A minibinder against hemin binding protein from Legionella spiritensis

The target is hemin binding protein from Legionella spiritensis, possibly a single domain of it. The starting design, a helical minibinder of 71 residues, sits on a patch of strands bordered by loops and helices. Every structure and binding outcome described here comes from computation, and nothing has been measured.

Target sequence: MTFTAKIAALAGSFLFAGAISAATPNLPACPDAGAIKAQGLSMAEQLLPGMYIAYDVGQYNTEGFWFFGIGPVEAEDENAALVSGNKSLTTLSGQPTAEQDEDGNIYCAYSLSDANMQAYAVEISGSLSKARFRHYFHK

Starting binder sequence: SSIKGQIEDLVVQIANAPQGEKRPLYKKLKKLVEKNPEDFVEYVEDFESAPYIDNDKLEVILVLMHILGLN

Backbone model:
């Protein structure tokens, strides 16, 4: 099932395991956690039975566009997942340095008080391009 | 009343909607686009070639692209 693979790939520390070019000096600044919290999350997507990503897209006071998501969120449906995700979002913290994964995607990893959930911002580059946000949540 | 016009109207509506009201509008837009994929392609092409890009609309289009699995 694609949702199982998505959660396992993301939760499997794909973004943290890498000899990812975290030290590349030309990467953009990550969105401020305050800007992300101010916008909130408008959508949720099922990854596994009972598990979701709560997410949104925004500039978050940067010059670029970012896909920001929190997951896995345990919930009975999308509405419950969105409520729970927005509650967890209130604990968002960290001033990450942008990192680059093996596919060249630029991402920022943030902290939440619930250590069972992960929070990422992934930069959207190019014109309305393809499956980049799914990469972090759909592997 | 064109399909591209209907797509634009929903995009604008979502961009202006309160956060808690966006999800059902996205589902409505998803259905419209799934039934009219060529009109959506034309809408995006027109949007990208405009001399000015409305960033609030772009955010909506990017969420929609994710929902459709085109991202």
């Amino acid at each position: 099932m694609t949702f199982t693979a998505k959660i396992a790939a993301l939760a499997g520390s794909f973004l943290f395991a890498g000899a990812i070019s975290a030290a590349t000096p030309n990467l953009p600044a990550c969105p401020d956690a305050g800007a992300i919290k101010a916008q909130g999350l408008s959508m949720a997507e099922q990854l596994l039975p009972g598990m979701y990503i709560a997410y949104d897209v925004g500039q978050y006071n940067t010059e670029g566009f970012w896909f920001f998501g929190i997951g896995p969120v345990e919930a009975e449906d999308e509405n419950a997942a969105l409520v729970s995700g927005n509650k967890s979002l209130t604990t968002l913290s960290g001033q990450p340095t942008a990192e680059q994964d093996e596919d060249g995607n630029i991402y920022c990893a943030y902290s939440l008080s619930d250590a069972n959930m992960q929070a990422y911002a992934v930069e959207i580059s190019g014109s309305l391009s393809k499956a980049r946000f799914r990469h972090y949540f759909h592997k | 009343s064109s399909i591209k016009g209907q797509i634009e109207d929903l995009v604008v509506q979502i961009a202006n909607a309160p956060q808690g009201e966006k999800r059902p509008l996205y589902k409505k837009l998803k259905k419209l686009v799934e039934k009219n994929p060529e009109d959506f392609v034309e809408y995006v092409e027109d949007f990208e070639s405009a001399p000015y890009i409305d960033n609030d609309k772009l955010e909506v289009i990017l969420v929609l692209m994710h929902i459709l699995g085109l991202n």

At the start, binder helix 4 lies across the target's Tyr55, Val57, Phe65, Phe67 and Ile124, and joins helix 3 in touching target Leu128. Binder helix 2 meets the target from Gln39 to Met43 and forms salt bridges with its Glu78. Each variant is made from the best design so far, called the reference, and compared with it.

The first variant has serine in place of Gly69, a binder loop residue with no lasting target contact. Predicted binding is much weaker, and the binder has no reliable placement on the target. Contacts do not explain this, though the loop may need a backbone shape that glycine adopts more easily.

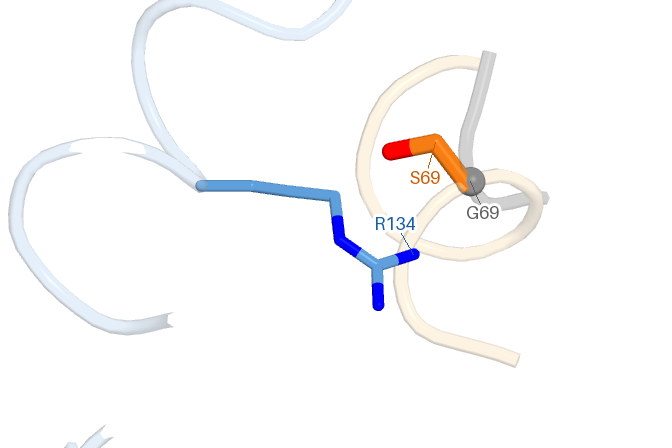
Serine in place of Gly69, overlaid on the reference pose, with the old residue gray, the new one orange and target Arg134 blue. These views use one predicted model apiece and draw its polar contacts as dashes; the discussion ignores those that don't recur across predictions.

Tyrosine in place of Arg23, in helix 2, comes with aspartate in place of Glu59, in helix 4. The arginine touches target Met43, forms a salt bridge with Glu78 and hydrogen bonds to Asn79. The glutamate rests against target Val57, Gly58 and Phe65 and bonds to the backbone of Gln59. The modelled interface deteriorates sharply, leaving no dependable pose. Either the lost positive charge or aspartate's shorter reach could be responsible.

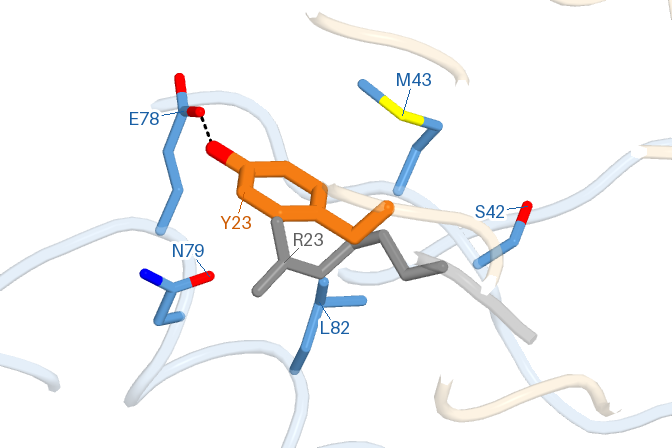
Tyrosine in place of Arg23, with target Ser42, Met43, Glu78, Asn79 and Leu82.

Another variant puts arginine in place of Ile61, which meets target Leu128 from helix 4, and valine in place of Leu70, a loop residue grazing target Ser129. The pair is computed to be highly unfavorable, and the binder's position becomes uncertain. A charge at a hydrophobic contact is a plausible cause, though the valine may also contribute.

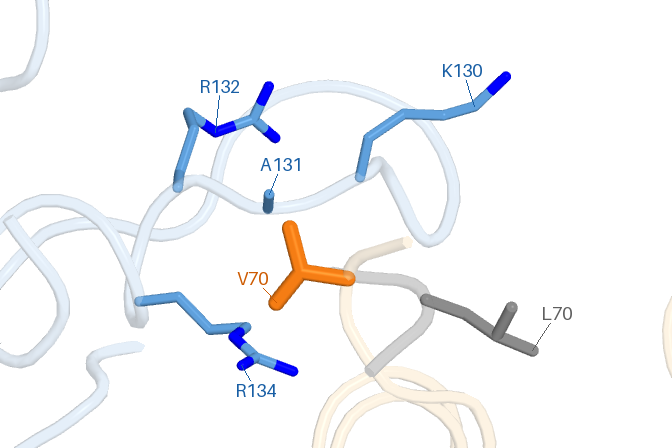
Valine in place of Leu70, overlaid on the reference pose near target Lys130, Ala131, Arg132 and Arg134.

Next come tryptophan in place of Tyr26, aspartate in place of Leu62 and glutamine in place of Asn71. The tyrosine, in helix 2, leans on target Met43; the leucine, in helix 4, covers target Val57, Phe65 and Ile124; and the terminal asparagine brushes target Ser129 and Arg132. Predicted affinity is far lower, with no trustworthy pose. Burying a carboxylate among nonpolar side chains is probably costly, but its effect is not isolated here.

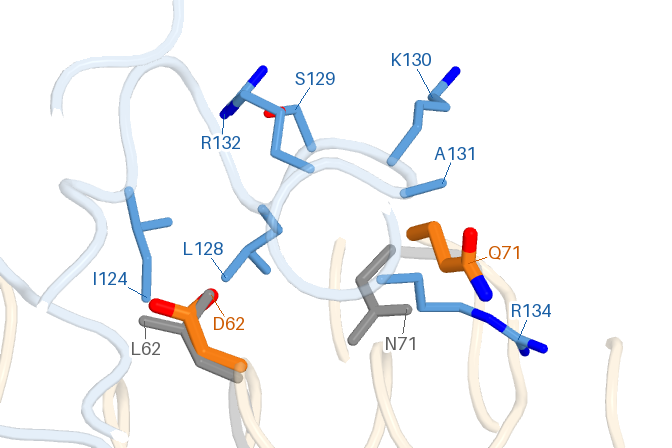
Aspartate in place of Leu62 and glutamine in place of Asn71, overlaid on the reference pose near target Ile124 and Leu128 through Arg132.

Leucine in place of Glu59 changes only the residue that lies on target Val57, Gly58 and Phe65 and bonds to the Gln59 backbone. This variant is expected to be a much weaker binder and cannot be placed with confidence. Leucine's side chain cannot hydrogen bond, suggesting that nonpolar contact alone is insufficient here.

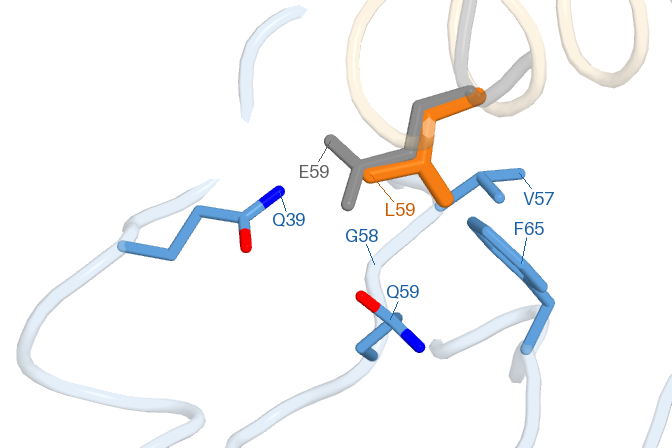
Leucine in place of Glu59, overlaid on the reference pose with target Gln39, Val57, Gly58, Gln59 and Phe65.

Glutamate in place of His66 is paired with tyrosine in place of Asn71. The histidine, in helix 4, hydrogen bonds to target Glu45 and sits against Tyr55 and Phe67, while the asparagine skims target Ser129 and Arg132. Predicted binding is far weaker, and no clear pose emerges. The new glutamate may be repelled by target Glu45, although the tyrosine cannot be ruled out.

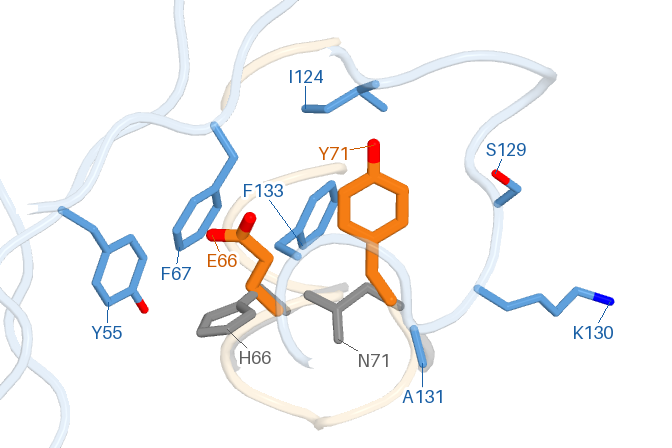
Glutamate in place of His66 and tyrosine in place of Asn71, overlaid on the reference pose near target Tyr55, Phe67, Ser129 and Lys130.

Methionine in place of Tyr26 alters the helix 2 contact with target Met43. The mutation is computed to be strongly unfavorable, leaving the binding arrangement unresolved. A flexible chain probably gives target Met43 less support than a flat aromatic ring does.

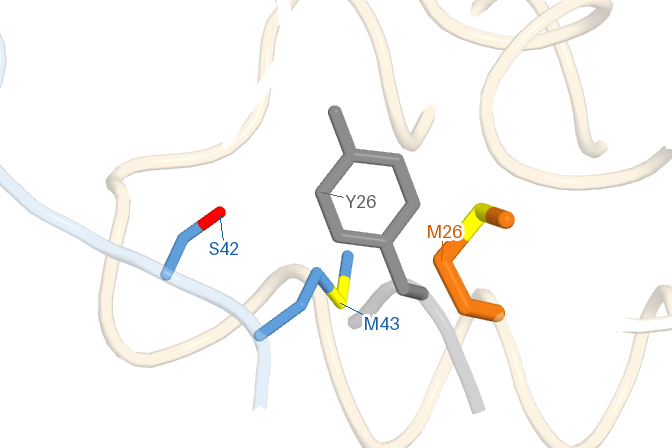
Methionine in place of Tyr26, beside target Ser42 and Met43.

Alanine in place of Leu62 shortens the side chain facing target Val57, Phe65 and Ile124. Predicted affinity is much lower, and the pose is unreliable. A methyl group is likely too small to cover this hydrophobic patch.

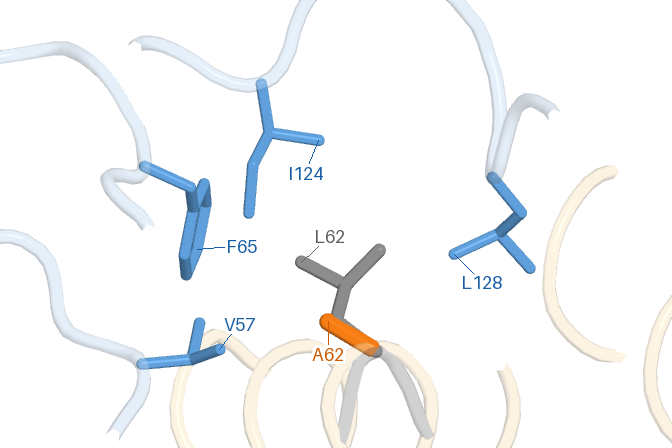
Alanine in place of Leu62, overlaid on the reference pose with target Val57, Phe65, Ile124 and Leu128.

Glutamate in place of Gln19, in helix 2, accompanies valine in place of Leu58, in helix 4. The glutamine hydrogen bonds to target Asp56 and the backbone of Gln39 and Gly40, and touches Leu41 and Ser42. The leucine contacts target Phe65 and Leu128. The modelled interface deteriorates greatly, with no credible placement. Glutamate would bring negative charge beside target Asp56 and remove a hydrogen bond donor, while valine may fall short of leucine's partners.

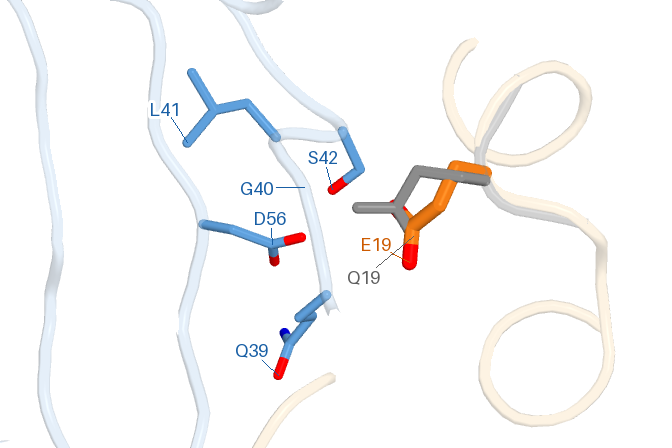
Glutamate in place of Gln19, overlaid on the reference pose with target Gln39 through Ser42 and Asp56.

Threonine in place of Leu62 and glutamine in place of Asn71 change the contact with target Val57, Phe65 and Ile124 and the light touch on Ser129 and Arg132. Predicted binding is much weaker, and the binder finds no well-defined position. Small, polar threonine probably covers the patch poorly, which would agree with the alanine result.

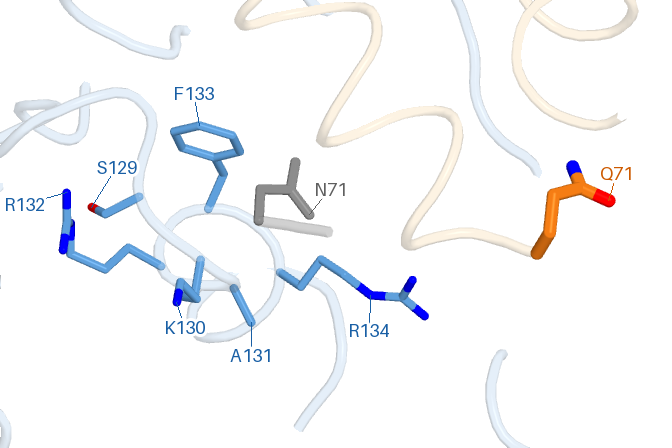
Glutamine in place of Asn71, overlaid on the reference pose with target Ser129 through Arg134.

Methionine in place of Val63 lengthens a helix 4 side chain that touches target Val57. The modelled interface improves, and this variant becomes the reference. The methionine keeps that contact and also reaches target Met43, Tyr55 and Asp56, apparently filling space that valine leaves open. This seems to outweigh the loss of binder Leu62's contact with target Val57 and of binder His66's hydrogen bond to target Glu45.

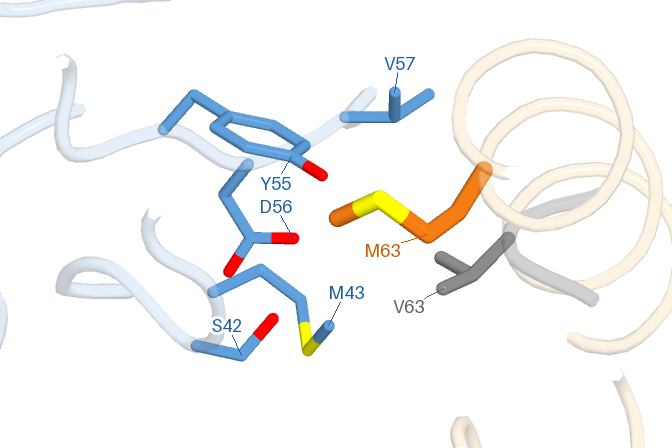
Methionine in place of Val63, among target Ser42, Met43, Tyr55, Asp56 and Val57.

With Met63 retained, helix 3 receives tryptophan in place of Glu38, methionine in place of Val41 and tyrosine in place of Glu45. Neither glutamate has a consistent target contact, and the valine just reaches target Phe133. Predicted affinity is far lower. The tryptophan finds no steady partner, the methionine only grazes Phe133, the tyrosine meets target Lys130, and binder His66 regains its bond to target Glu45. These contacts do not account for the decline.

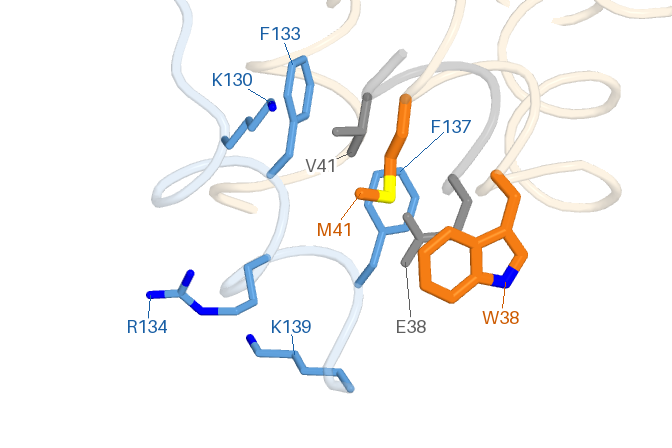
Methionine in place of Val41 and tryptophan in place of Glu38, with target Lys130, Phe133, Arg134, Phe137 and Lys139.

Histidine in place of Arg23 is combined with tryptophan in place of Glu38. In the reference, the arginine forms a salt bridge with target Glu78 and touches Met43, Asn79 and Leu82, while the glutamate has no regular partner. The combination is computed to be very unfavorable. The binder shifts, with histidine hydrogen bonding to target Glu78 and Asn79 and tryptophan lying on target Phe137. Histidine is mostly neutral and may be a poor substitute in a charge pair, but the tryptophan could also be at fault.

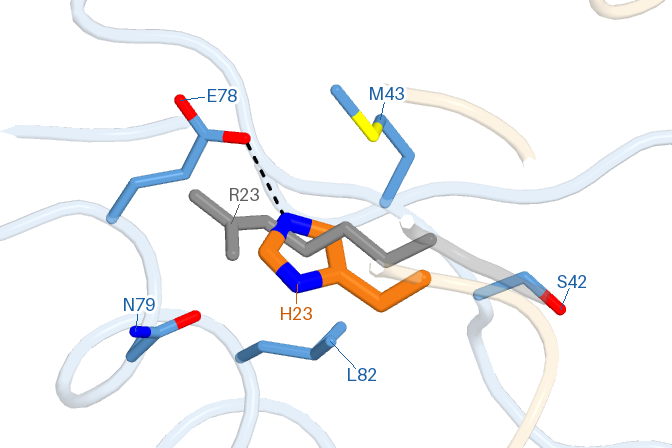
Histidine in place of Arg23, with target Ser42, Met43, Glu78, Asn79 and Leu82.

Helix 4 next takes glutamine in place of Asn55 and methionine in place of Leu58. Both old residues touch target Phe65, and the asparagine also hydrogen bonds to target Gln59. Predicted binding is stronger, so both mutations join Met63 in the reference. Glutamine preserves the asparagine's contacts, while methionine keeps Phe65 and adds target Leu128, which binder Ile61 now touches too. Fuller packing around that loop residue may explain the gain, though neither mutation is tested alone.

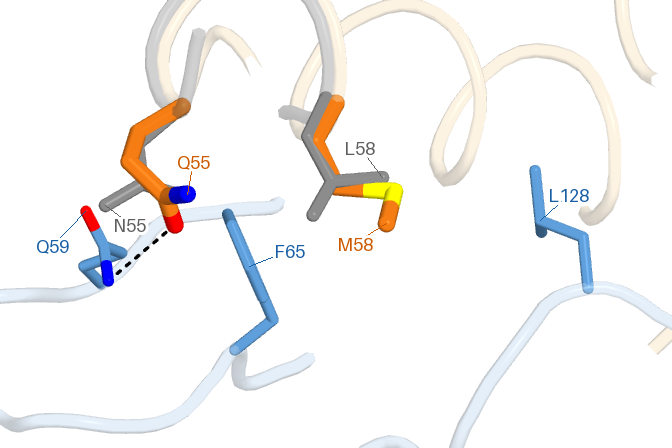
Glutamine in place of Asn55 and methionine in place of Leu58, with target Gln59, Phe65 and Leu128.

In helix 3, glutamine in place of Pro37 comes with glutamine in place of Glu48. The proline rests on target Phe137, and the glutamate touches target Leu128 and bonds to its backbone. The variant is expected to be a weaker binder. Both glutamines keep those contacts, but binder Ile61 loses target Leu128, perhaps reflecting looser packing nearby.

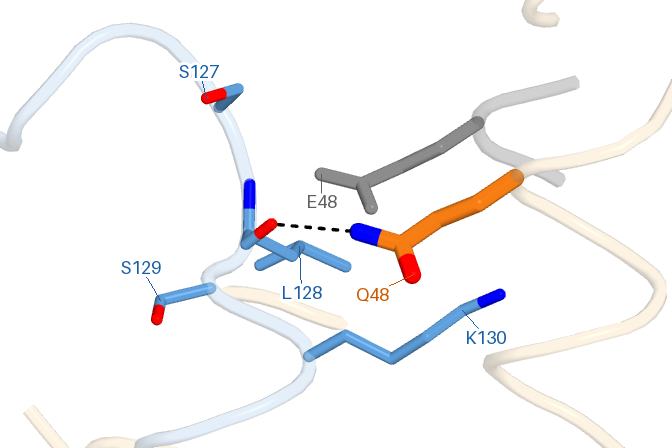
Glutamine in place of Glu48, beside target Ser127, Leu128, Ser129 and Lys130.

Tyrosine in place of Phe40 and lysine in place of Glu45 alter helix 3 residues that now touch target Phe133 and Lys130, respectively. The modelled interface deteriorates severely, and no pose can be trusted. The added hydroxyl may be hard to bury, or the new lysine may repel target Lys130.

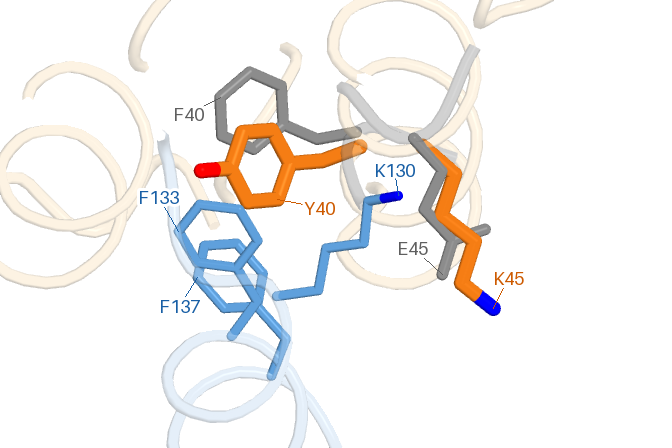
Lysine in place of Glu45 and tyrosine in place of Phe40, overlaid on the reference pose with target Lys130, Phe133 and Phe137.

Arginine in place of Glu38 is tried with isoleucine in place of Leu62. In this reference the glutamate hydrogen bonds to target His138, and the leucine contacts target Phe65 and Ile124. Predicted affinity is much lower. Arginine only brushes target Phe137, and isoleucine meets target Phe14, Val57 and Phe65 but not Ile124. Binder Val41 and His66 gain contacts with target Phe137 and Leu10, respectively, while binder Glu45 loses target Lys130. The charge reversal or isoleucine's different branching could each be responsible.

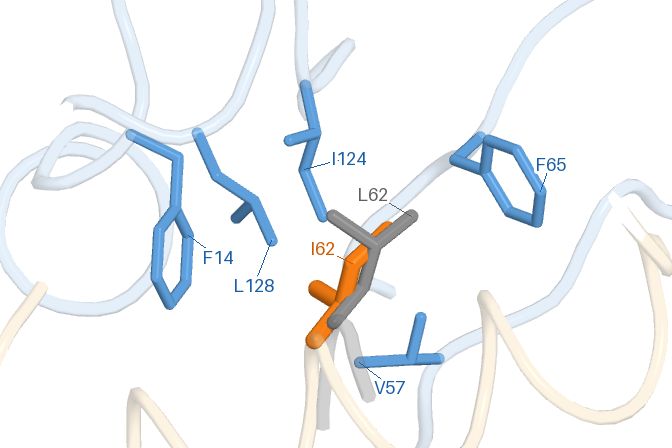
Isoleucine in place of Leu62, with target Phe14, Val57, Phe65, Ile124 and Leu128.

Alanine in place of Pro37 changes a helix 3 residue lying against target Phe137. Predicted binding is far weaker. Alanine has no persistent contact and the binder moves, so its Gln19 no longer packs against target Gln39 and its Gln55 loses the bond to target Gln59. Proline may help seat the helix through its rigidity and through a contact that glutamine retains but alanine does not.

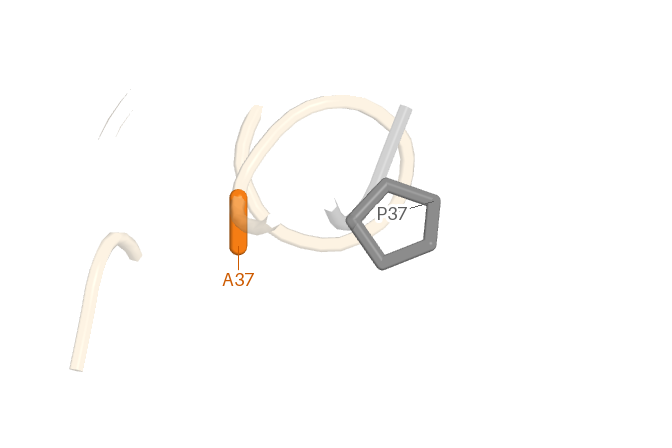
Alanine in place of Pro37, with the old binder laid onto the new pose and no target residue near enough to draw.

Another helix 4 variant has isoleucine in place of Gln55, arginine in place of Glu59 and tyrosine in place of Leu62. All the old residues touch target Phe65. The glutamine also bonds to target Gln59, the glutamate bonds to that residue's backbone and touches Gly58, and the leucine meets target Ile124. Predicted affinity is higher, and the variant becomes the reference.

Isoleucine lies against target Gln59 and Phe65 without the hydrogen bond. Arginine runs along target Val57, Gly58 and Phe65 and bonds to the Val57 backbone. Tyrosine keeps the leucine's partners and reaches target Leu15, bonding to its backbone. The pose shifts: binder Val33 and Pro37 gain target Phe3, and Pro37 also meets target Lys6, while binder Pro37, Val41 and Val44 leave target Phe137, Phe133 and Leu128, respectively. Combining packing with backbone hydrogen bonds plausibly helps, but no single mutation can be credited.

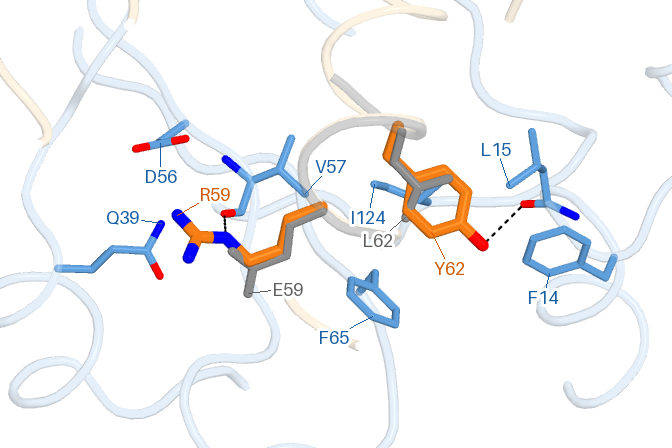
Arginine in place of Glu59 and tyrosine in place of Leu62, with the old binder laid onto the new pose near target Leu15, Val57, Phe65 and Ile124.

This variant is the best overall, carrying Ile55, Met58, Arg59, Tyr62 and Met63. Its interface is modelled with confidence, and its predicted binding is far stronger than that of the starting design.

Final binder sequence: SSIKGQIEDLVVQIANAPQGEKRPLYKKLKKLVEKNPEDFVEYVEDFESAPYIDIDKMRVIYMLMHILGLN

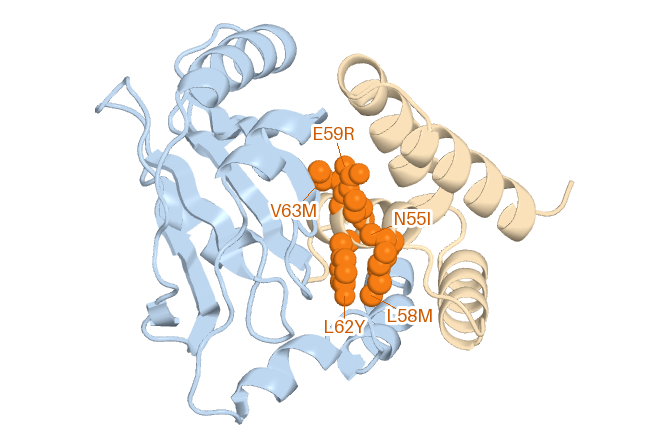
The final complex, with the target pale blue, the binder pale orange and side chains that differ from the start as orange spheres.

The predictions favor a binder whose helix 4 covers the target's hydrophobic strand surface with substantial side chains. The clearest case is methionine at binder position 63, reaching target Met43, Tyr55 and Val57. Position 62 appears to need enough bulk to span target Phe65 and Ile124, as leucine and tyrosine do, and position 59 suits a long polar side chain that can bond to the target backbone. Ile55, Met58, Arg59 and Tyr62 are supported only in combinations.

Around this core, the predictions favor keeping binder Tyr26 against target Met43, along with binder Pro37 and Gly69. With less certainty, since the mutations come in groups, they favor binder Gln19 beside target Asp56, binder Arg23 paired with target Glu78, binder His66 near target Glu45, and nonpolar residues at binder positions 40 and 61. They argue against small or acidic residues at binder position 62 and leucine at 59, and more tentatively against negative charge at 19 or 66 and against replacing binder Glu38, which forms a salt bridge with target Lys6 in the final model.